Fitting a nanobody to a bacterial NTF2 family protein

How does one binder satisfy a surface that is both oily and charged? On this bacterial nuclear transport factor 2 family protein, methionines and aromatic rings lie beside loops carrying acidic groups and exposed backbone. Covering the first kind of surface sheds water favorably, while burying the second costs energy unless hydrogen bonds are replaced.

The target: MSDTTTDALREITEARAIEILKAKYFRLLDTKQWDAWRALFTDDFEGTYEGPHPDIQFSSADEMVAMNRKMLADASTVHHGHTPEIDLTGADTATGIWAMVDIVKLGDGFTGYGHYHDEYRKVNGEWKIAKTHLRRTVVEPGTPREA

The starting nanobody: QVQLQESGGGLVMTGGSLRLSCAVSGRTDDNLDMAWFRQAPGKEREFVSGMIELLDSTYSADSVKDRFTISRDKTKNTVYLQMNSLKPEDTAVYYCAASRSSGFLLNTEERFYYYWGQGTQVTVSS

Backbone model:
């Protein structure tokens, strides 16, 4: 196999690994597997949830997991991402932009639409999420209101 | 059924202070997002200040953010709006509002709040 073919296969394989990482992010969050979800993030992870409201900022993965665990304990959720733009920015670094929808059924609930802007780092041969910036551009109430 | 009742409104002079109270009854084990809205004569109802109960997170509209503070007394099931340095443009009916859902969002639009009090009048005179 030529060096050019090997490089292309490696790039495809690395992008596929990142897609699997993000798929686990969604599934483990929705199934409330908090320890497994935590393991997807780097130790120096930081994150932001941005929307038509004040930003929520996390200086660590433990902080983000603790808030999600507390807020979603009694919720049913769906988090879906799709149409990713994955860029391998170095041997152990990458970025991803994911279109997304989330449905949170907790009391009155909400549906959100927007994009994840993620940074990934390969740690001991395994891709992890180093930064997440969720930008919700549309949020709708989960229970329709009478007009 | 979640029920909300405001109190503490009245007439106050410019530069004065008032504390509004919102008594919360009929709640279940659900967490509540709480907000204060106001409506001046001839204007649309607008967001003033809000709180995600579970997180003790608060946010106030830019027009009031250094003057108004939302808070709660967990033991009395009561939410407060402390209003300082009052101005004539703060004259409005003030409404307490709630939703049983937060989902990480402190929403500033009234369409996200399902439970409303009947309002309390605040009048700021010069």
């Amino acid at each position: 196999m030529s060096d050019t073919t090997t490089d292309a296969l490696r790039e495809i394989t690395e992008a596929r690994a990142i897609e699997i990482l993000k798929a686990k992010y969604f599934r483990l969050l929705d199934t409330k597997q908090w320890d497994a979800w935590r393991a997807l993030f780097t130790d120096d992870f930081e994150g932001t949830y941005e929307g038509p409201h004040p930003d929520i900022q996390f200086s660590s993965a433990d902080e983000m997991v603790a808030m999600n665990r507390k807020m979603l304990a009694d919720a049913s959720t769906v988090h879906h991402g799709h149409t990713p733009e994955i860029d391998l920015t170095g041997a152990d670094t990458a970025t991803g932009i994911w279109a997304m929808v989330d449905i949170v059924k907790l009391g009155d609930g909400f549906t959100g639409y927007g994009h994840y802007h993620d940074e990934y780092r390969k740690v001991n041969g395994e891709w992890k999420i180093a930064k997440t910036h969720l930008r919700r551009t549309v949020v709708e109430p989960g229970t329709p209101r009478e007009a | 059924q979640v029920q909300l009742q405001e109190s503490g409104g009245g007439l106050v002079m410019t530069g004065g202070s008032l504390r509004l109270s919102c008594a919360v009854s009929g709640r279940t084990d659900d967490n509540l997002d709480m907000a204060w809205f106001r409506q001046a004569p001839g204007k649309e109802r607008e967001f003033v200040s809000g709180m995600i109960e579970l997180l003790d997170s608060t946010y106030s509209a830019d027009s009031v953010k250094d003057r108004f503070t939302i808070s709660r007394d967990k033991t009395k099931n009561t939410v407060y709006l402390q209003m300082n340095s009052l101005k004539p443009e703060d004259t409005a009916v003030y409404y307490c509002a709630a939703s049983r859902s937060s989902g990480f969002l402190l929403n500033t639009e009234e369409r996200f709040y399902y439970y409303w009090g009947q309002g309390t009048q605040v009048t700021v005179s010069s």

All structures and binding effects here are computed estimates that experiments would have to confirm. Numbering runs sequentially along each chain, without an antibody scheme. A script chose the swaps, applying each step to the current lead, initially the starting nanobody. Residues belong to the binder unless marked as the target's.

The first step combined Ser101→Glu, Tyr114→Phe and Tyr115→Phe in CDR3. Ser101 and Tyr115 only grazed the target, while Tyr114 lay against target Asp108, Thr143 and Arg145, hydrogen-bonding to the Thr143 backbone. Predicted binding was essentially unchanged, and the lead stayed. Phe114 lost that bond, but it reached target Pro144 and Glu101 met target Leu106, perhaps compensating.

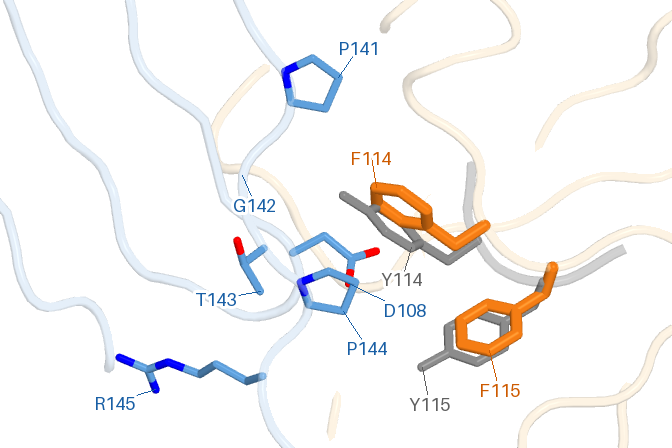
Tyr114→Phe and Tyr115→Phe near target Asp108 and Thr143, with old side chains gray, new ones orange and target residues blue. Dashes in these pictures mark polar contacts in a single prediction; only those that persist from model to model count as bonds in the text.

Next came Ser102→Thr and Glu110→Asp. Ser102 brushed target Phe110, and Glu110's backbone bonded to target Arg145. The variant scored level with the lead and was not kept. Thr102 remained peripheral and Asp110 lost the bond, which apparently mattered little.

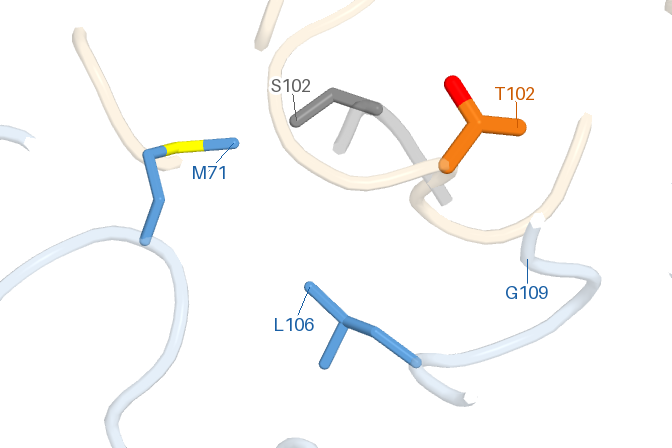
Ser102→Thr near target Leu106 and Gly109.

Phe104→Asp, Asn107→Asp and Tyr114→Phe followed. Phe104 nestled among target Tyr49, Met67, Asn68, Met71 and Leu72, Asn107 skimmed target His53, and Tyr114 held its backbone bond. The predicted loss was large, with no reliable binding arrangement. Since Phe114 had been tolerated earlier, suspicion falls on the aspartates, especially the one replacing a ring in oily surroundings.

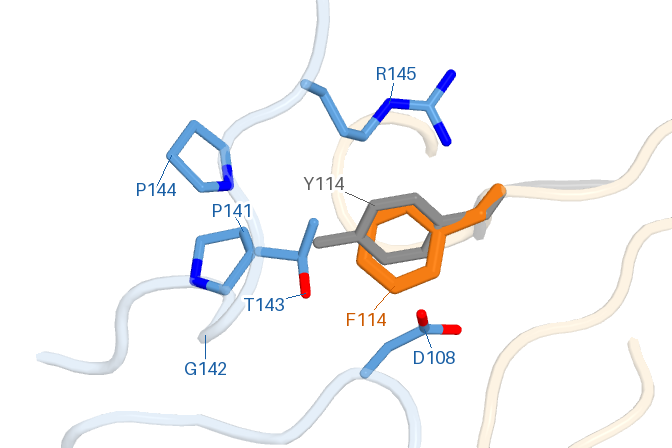
Tyr114→Phe, overlaid on the earlier pose, near target Asp108 and Thr143.

Another step made Asp30→Gln in CDR1, Tyr59→Phe in CDR2 and Thr108→Leu in CDR3. Asp30 had no lasting contact, Tyr59 rested on target Pro54, and Thr108 just reached target Pro52. Predicted binding improved, making this the current lead. Gln30 stayed clear, while Phe59 and Leu108 both met target Pro54. Extra nonpolar cover for the proline plausibly helped, though no swap was isolated.

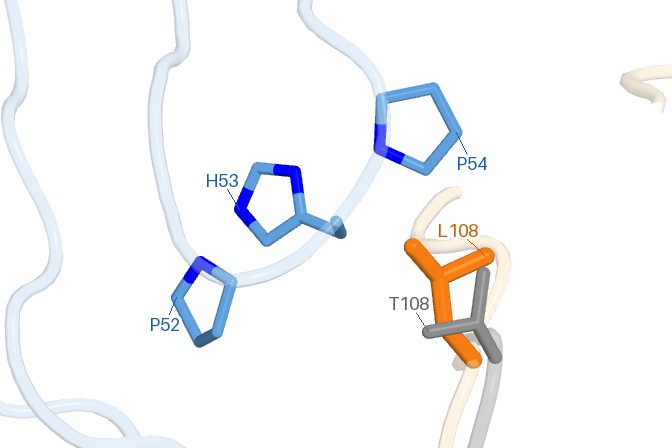
Thr108→Leu beside target Pro52, His53 and Pro54.

Phe112→Leu was then tried alone, replacing a ring that covered target Val139, Glu140 and Pro141. It ranked worse and was dropped. Leu112 missed target Glu140, and Leu54's backbone bond to target Lys70 disappeared. New contacts around target Pro52 apparently did not make up the difference.

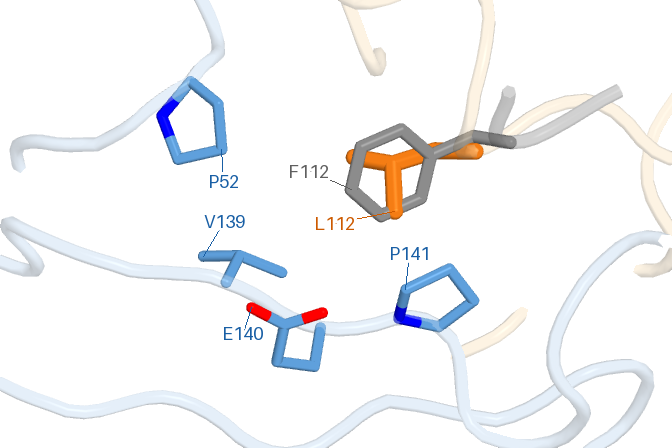
Phe112→Leu beside target Val139, Glu140 and Pro141.

The next set was Asn107→Met, Arg111→His and Tyr114→Leu. Asn107 grazed target Val139, Arg111 bonded to that valine's backbone and formed a salt bridge with target Glu140, and Tyr114 bonded to target Thr143. Predicted binding was reduced, so the lead stood. Met107 settled against the valine, but His111 and Leu114 made only faint contact, and the lost polar interactions may explain the decline.

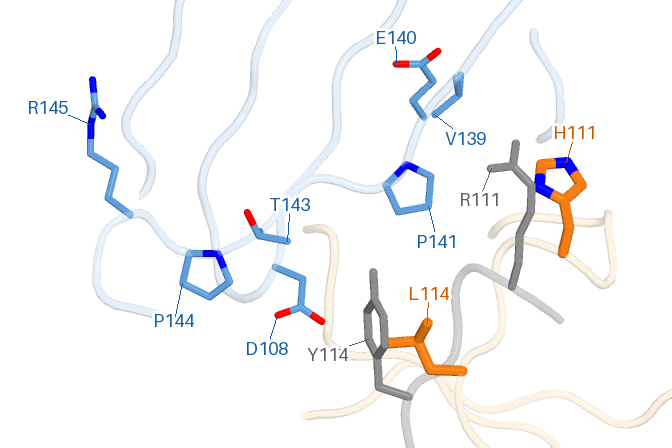
Tyr114→Leu and Arg111→His near target Asp108, Val139 and Glu140.

Arg111→His and Phe112→Leu were then paired, changing both neighbors on the target's Val139–Pro141 stretch. This variant scored above the lead and replaced it. His111 bonded to the target Val139 backbone, Leu112 retained the whole stretch, and Leu108 gained a backbone bond with target Pro52. Both swaps had appeared in weaker variants, so the two smaller residues may let the loop settle differently together.

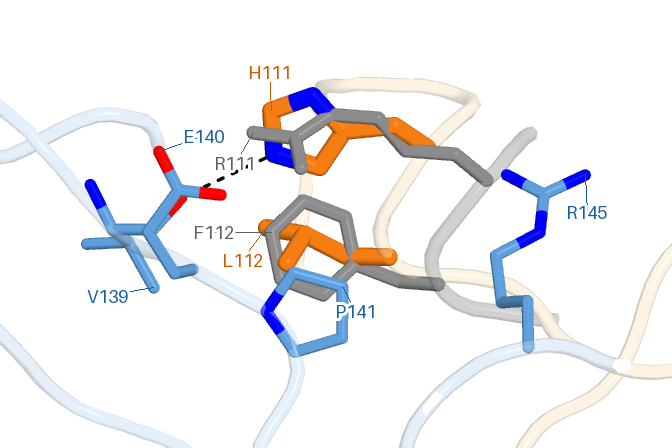
Phe112→Leu and Arg111→His near target Val139, Glu140 and Pro141.

Ser99→Ala, Arg100→Ser and Tyr114→Gly all involved neighbors of target Asp108. Ser99 brushed it, Arg100 held it through backbone hydrogen bonds, and Tyr114 leaned on it. The design ranked far worse and could not be placed with confidence. Removing two large side chains probably left this loop poorly supported.

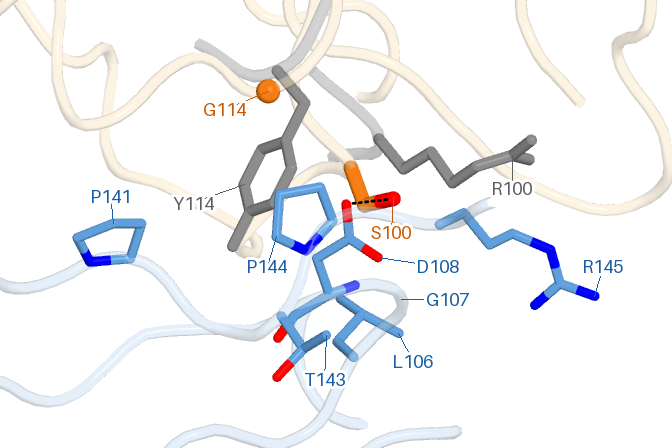
Arg100→Ser and Tyr114→Gly around target Gly107, Asp108 and Thr143.

Asn107→Met came next on its own, at a position now only skimming target Pro52. The result was a predicted gain and a new lead. Met107 lay against target Phe110, where a flexible, nonpolar chain likely suits the ring better than a short amide does.

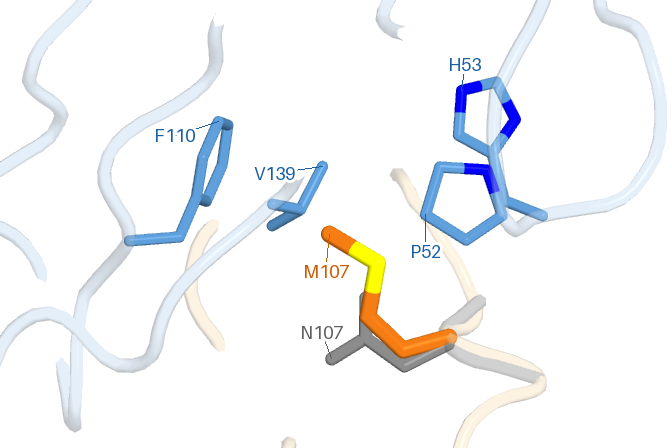
Asn107→Met near target Pro52, Phe110 and Val139.

His111→Ile, Tyr113→Glu and Tyr114→Leu were made together. His111 bonded to target Val139, Tyr113 grazed target Arg145, and Tyr114 spanned target Asp108 to Arg145. Predicted binding fell sharply, leaving no dependable model of the complex. Isoleucine's side chain cannot hydrogen-bond, and glutamate added charge near acidic target residues, so either may have contributed.

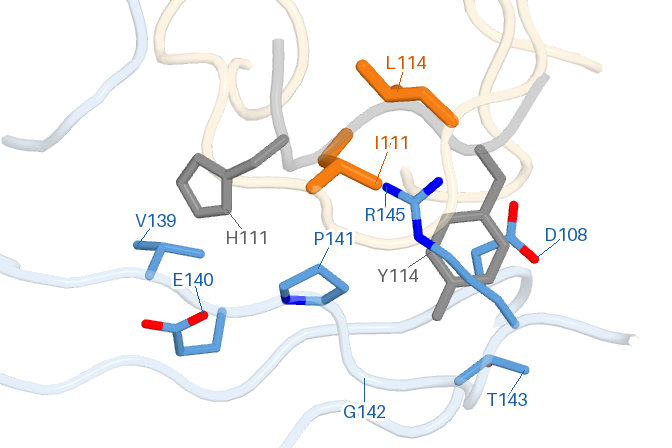
His111→Ile and Tyr114→Leu, overlaid on the earlier pose, near target Asp108 and Val139.

The following step brought Ile52→Leu in CDR2, Ser99→Val and Tyr114→Leu. Ile52 made no lasting contact, Ser99 now hydrogen-bonded to target Asp108, and Tyr114 still bonded to target Thr143. The variant was predicted to bind more tightly and became the current lead. Leu52 stayed off the target, while Val99 and Leu114 flanked the aspartate and Tyr115 gained a hydrogen bond to it. That replacement partner may have made the nonpolar neighbors affordable.

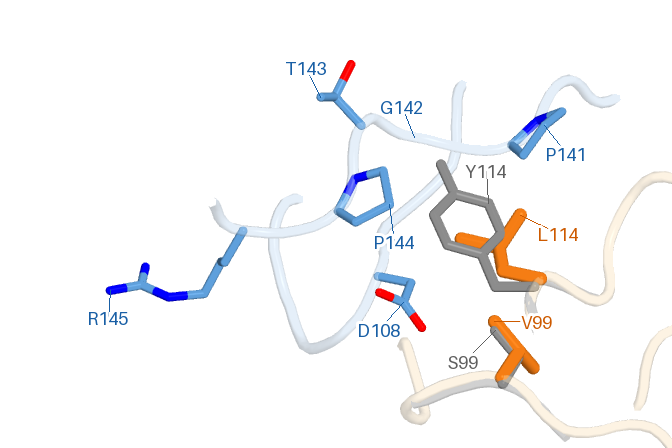
Tyr114→Leu and Ser99→Val near target Asp108 and Thr143.

Phe104→Ile and Tyr115→Leu exchanged two rings for aliphatic chains. Phe104 by now also reached target Ile56 and Phe58, and Tyr115 bonded to target Asp108. The pair scored far below the lead. Ile104 lost target Phe58 and Asn68, and Leu115 had no stable contact, suggesting both a less well filled pocket and an aspartate deprived of a partner.

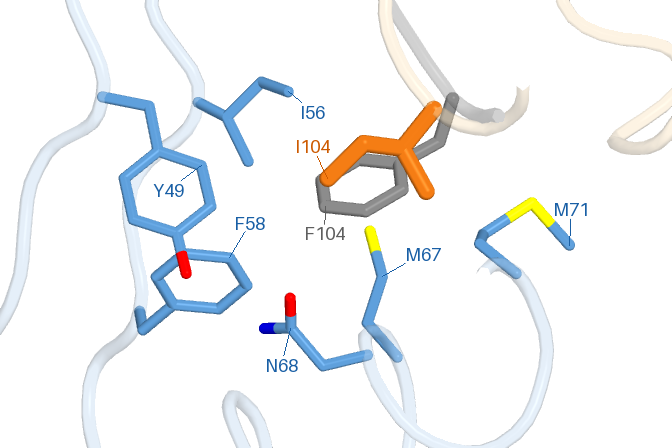
Phe104→Ile among target Tyr49, Phe58, Met67 and Met71.

Then came Gln30→Trp, Ser102→Asn and Leu112→Val. Gln30 brushed target Gly107, Ser102 bonded to the backbones of target Leu106 and Gly109, and Leu112 covered target Pro52 and Val139–Pro141. Predicted binding was greatly reduced. Trp30 found no partner, Asn102 lost both bonds, Val112 kept only target Val139, and Arg100's salt bridge to target Asp108 vanished. Side-chain length probably mattered at both 102 and 112.

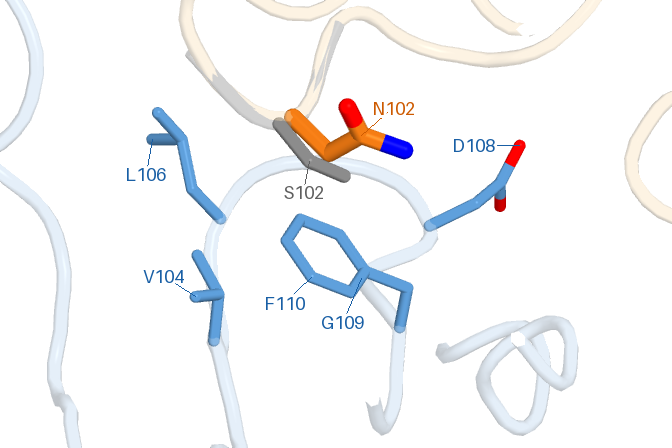
Ser102→Asn near target Leu106, Gly109 and Phe110.

Leu54→Ile in CDR2 accompanied Leu106→Asn and Leu108→Asp. Leu54 touched target Met71, Leu106 skirted the target's Pro52–Pro54 loop, and Leu108 lay along it. This ranked much worse. Ile54 gained a backbone bond to target Lys70 and Asn106 met target Gly51, but Asp108 lost target Pro54 and the backbone bond to target Pro52, while Met107 left target Phe110. Polar groups seem poorly suited to this proline-rich surface.

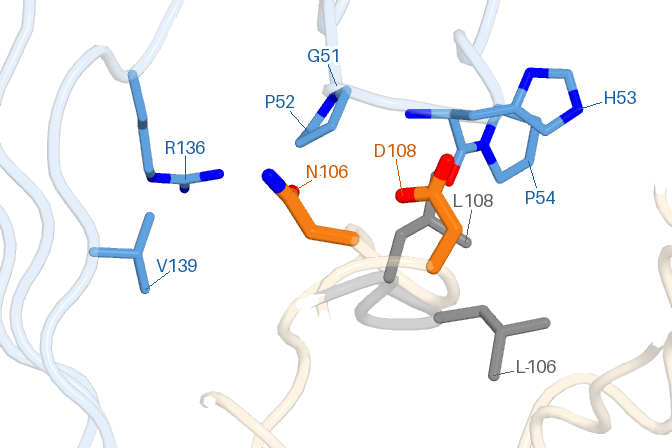
Leu108→Asp and Leu106→Asn beside target Gly51, Pro52, His53 and Pro54.

Ser101→Asn altered a residue lightly touching target Leu106 and Gly107. It brought a predicted loss and was set aside. Asn101 made closer contact with the leucine, but Ser102 lost its bonds to the target backbone and Arg100 left target Gly107. The swap apparently disturbed its neighbors.

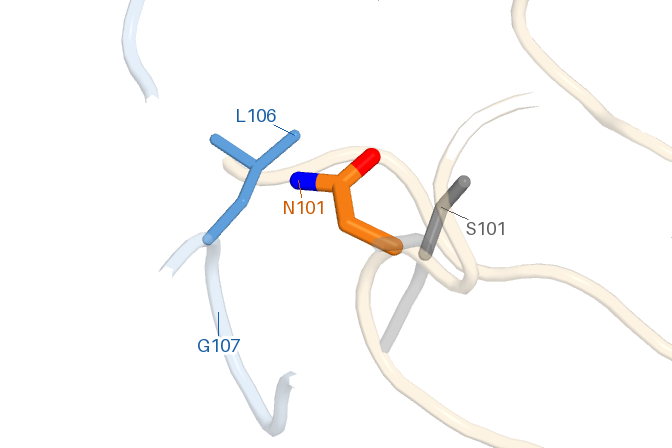
Ser101→Asn beside target Leu106 and Gly107.

Arg100→Asp, Leu106→Ala and Leu108→Thr changed the salt-bridge partner of target Asp108 and both leucines by the target's proline loop. The variant scored far below the lead, with no trustworthy docked structure. Repulsion between aspartates is a likely cause, though reduced nonpolar cover could share the blame.

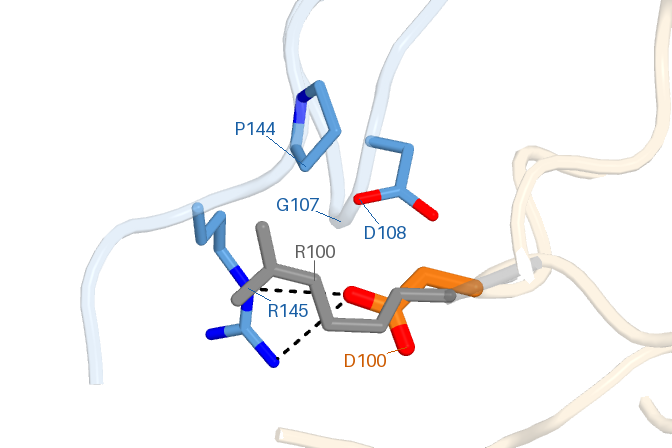
Arg100→Asp near target Gly107 and Asp108.

Ser102→Arg, Phe104→Leu and Leu114→Arg replaced the serine bonded to the target backbone, the ring in the pocket and a leucine against target Asp108. This design was predicted to bind more weakly and was not kept. Arg114 formed a salt bridge with the aspartate, but Tyr115 lost contact with it. Arg102 bonded only to target Gly109, and Leu104 retained just target Met67 and Met71. The added charge pairing seemingly could not offset those losses.

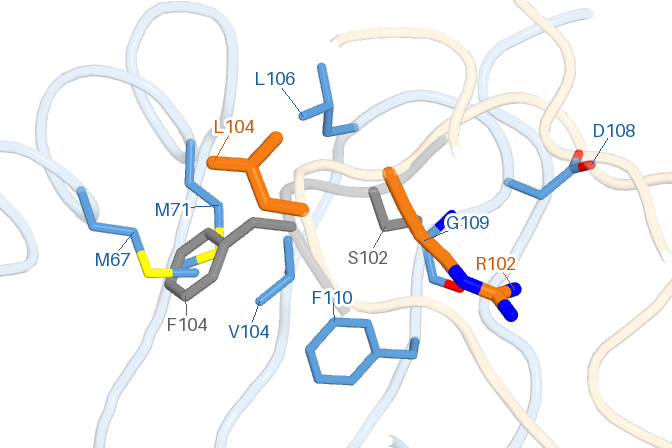
Phe104→Leu and Ser102→Arg near target Met67, Met71 and Gly109.

The best design overall was the lead from step eleven, with a confidently modelled interface and predicted binding far above the start. It carried Asp30→Gln, Ile52→Leu, Tyr59→Phe, Ser99→Val, Asn107→Met, Thr108→Leu, Arg111→His, Phe112→Leu and Tyr114→Leu.

Its sequence: QVQLQESGGGLVMTGGSLRLSCAVSGRTDQNLDMAWFRQAPGKEREFVSGMLELLDSTFSADSVKDRFTISRDKTKNTVYLQMNSLKPEDTAVYYCAAVRSSGFLLMLEEHLYLYWGQGTQVTVSS

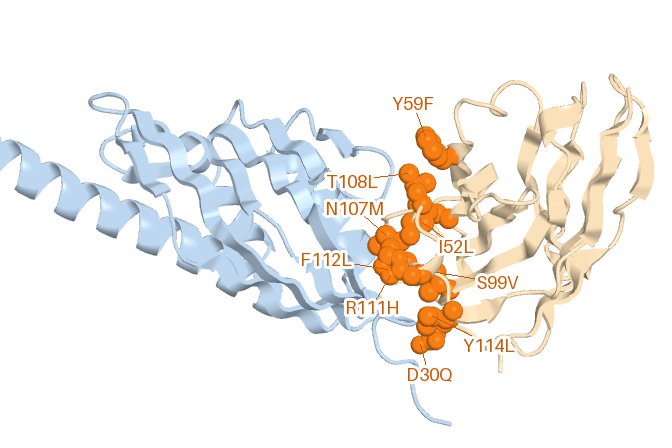
The final complex, with the target pale blue, the binder pale orange and side chains differing from the start as orange spheres.

For this target, the predictions favor an interface carried mainly by CDR3. They favor phenylalanine at 104 among the target's methionines and rings, methionine at 107 against target Phe110, and leucine at 108 along the proline loop, with Leu54, Leu55 and Phe59 adding nonpolar support from CDR2. His111 and Leu112 work as a pair along target Val139–Pro141. Around target Asp108, the models prefer Arg100 for its salt bridge, Tyr115 for its hydrogen bond, and serines at 101 and 102 that preserve bonding to the target backbone.

The predictions argue against acidic residues at 100, 104 or 108, a smaller side chain at 104, valine at 112 and asparagine at 101 or 102. Most of those warnings come from combined swaps, so they mark likely hazards whose individual costs remain uncertain.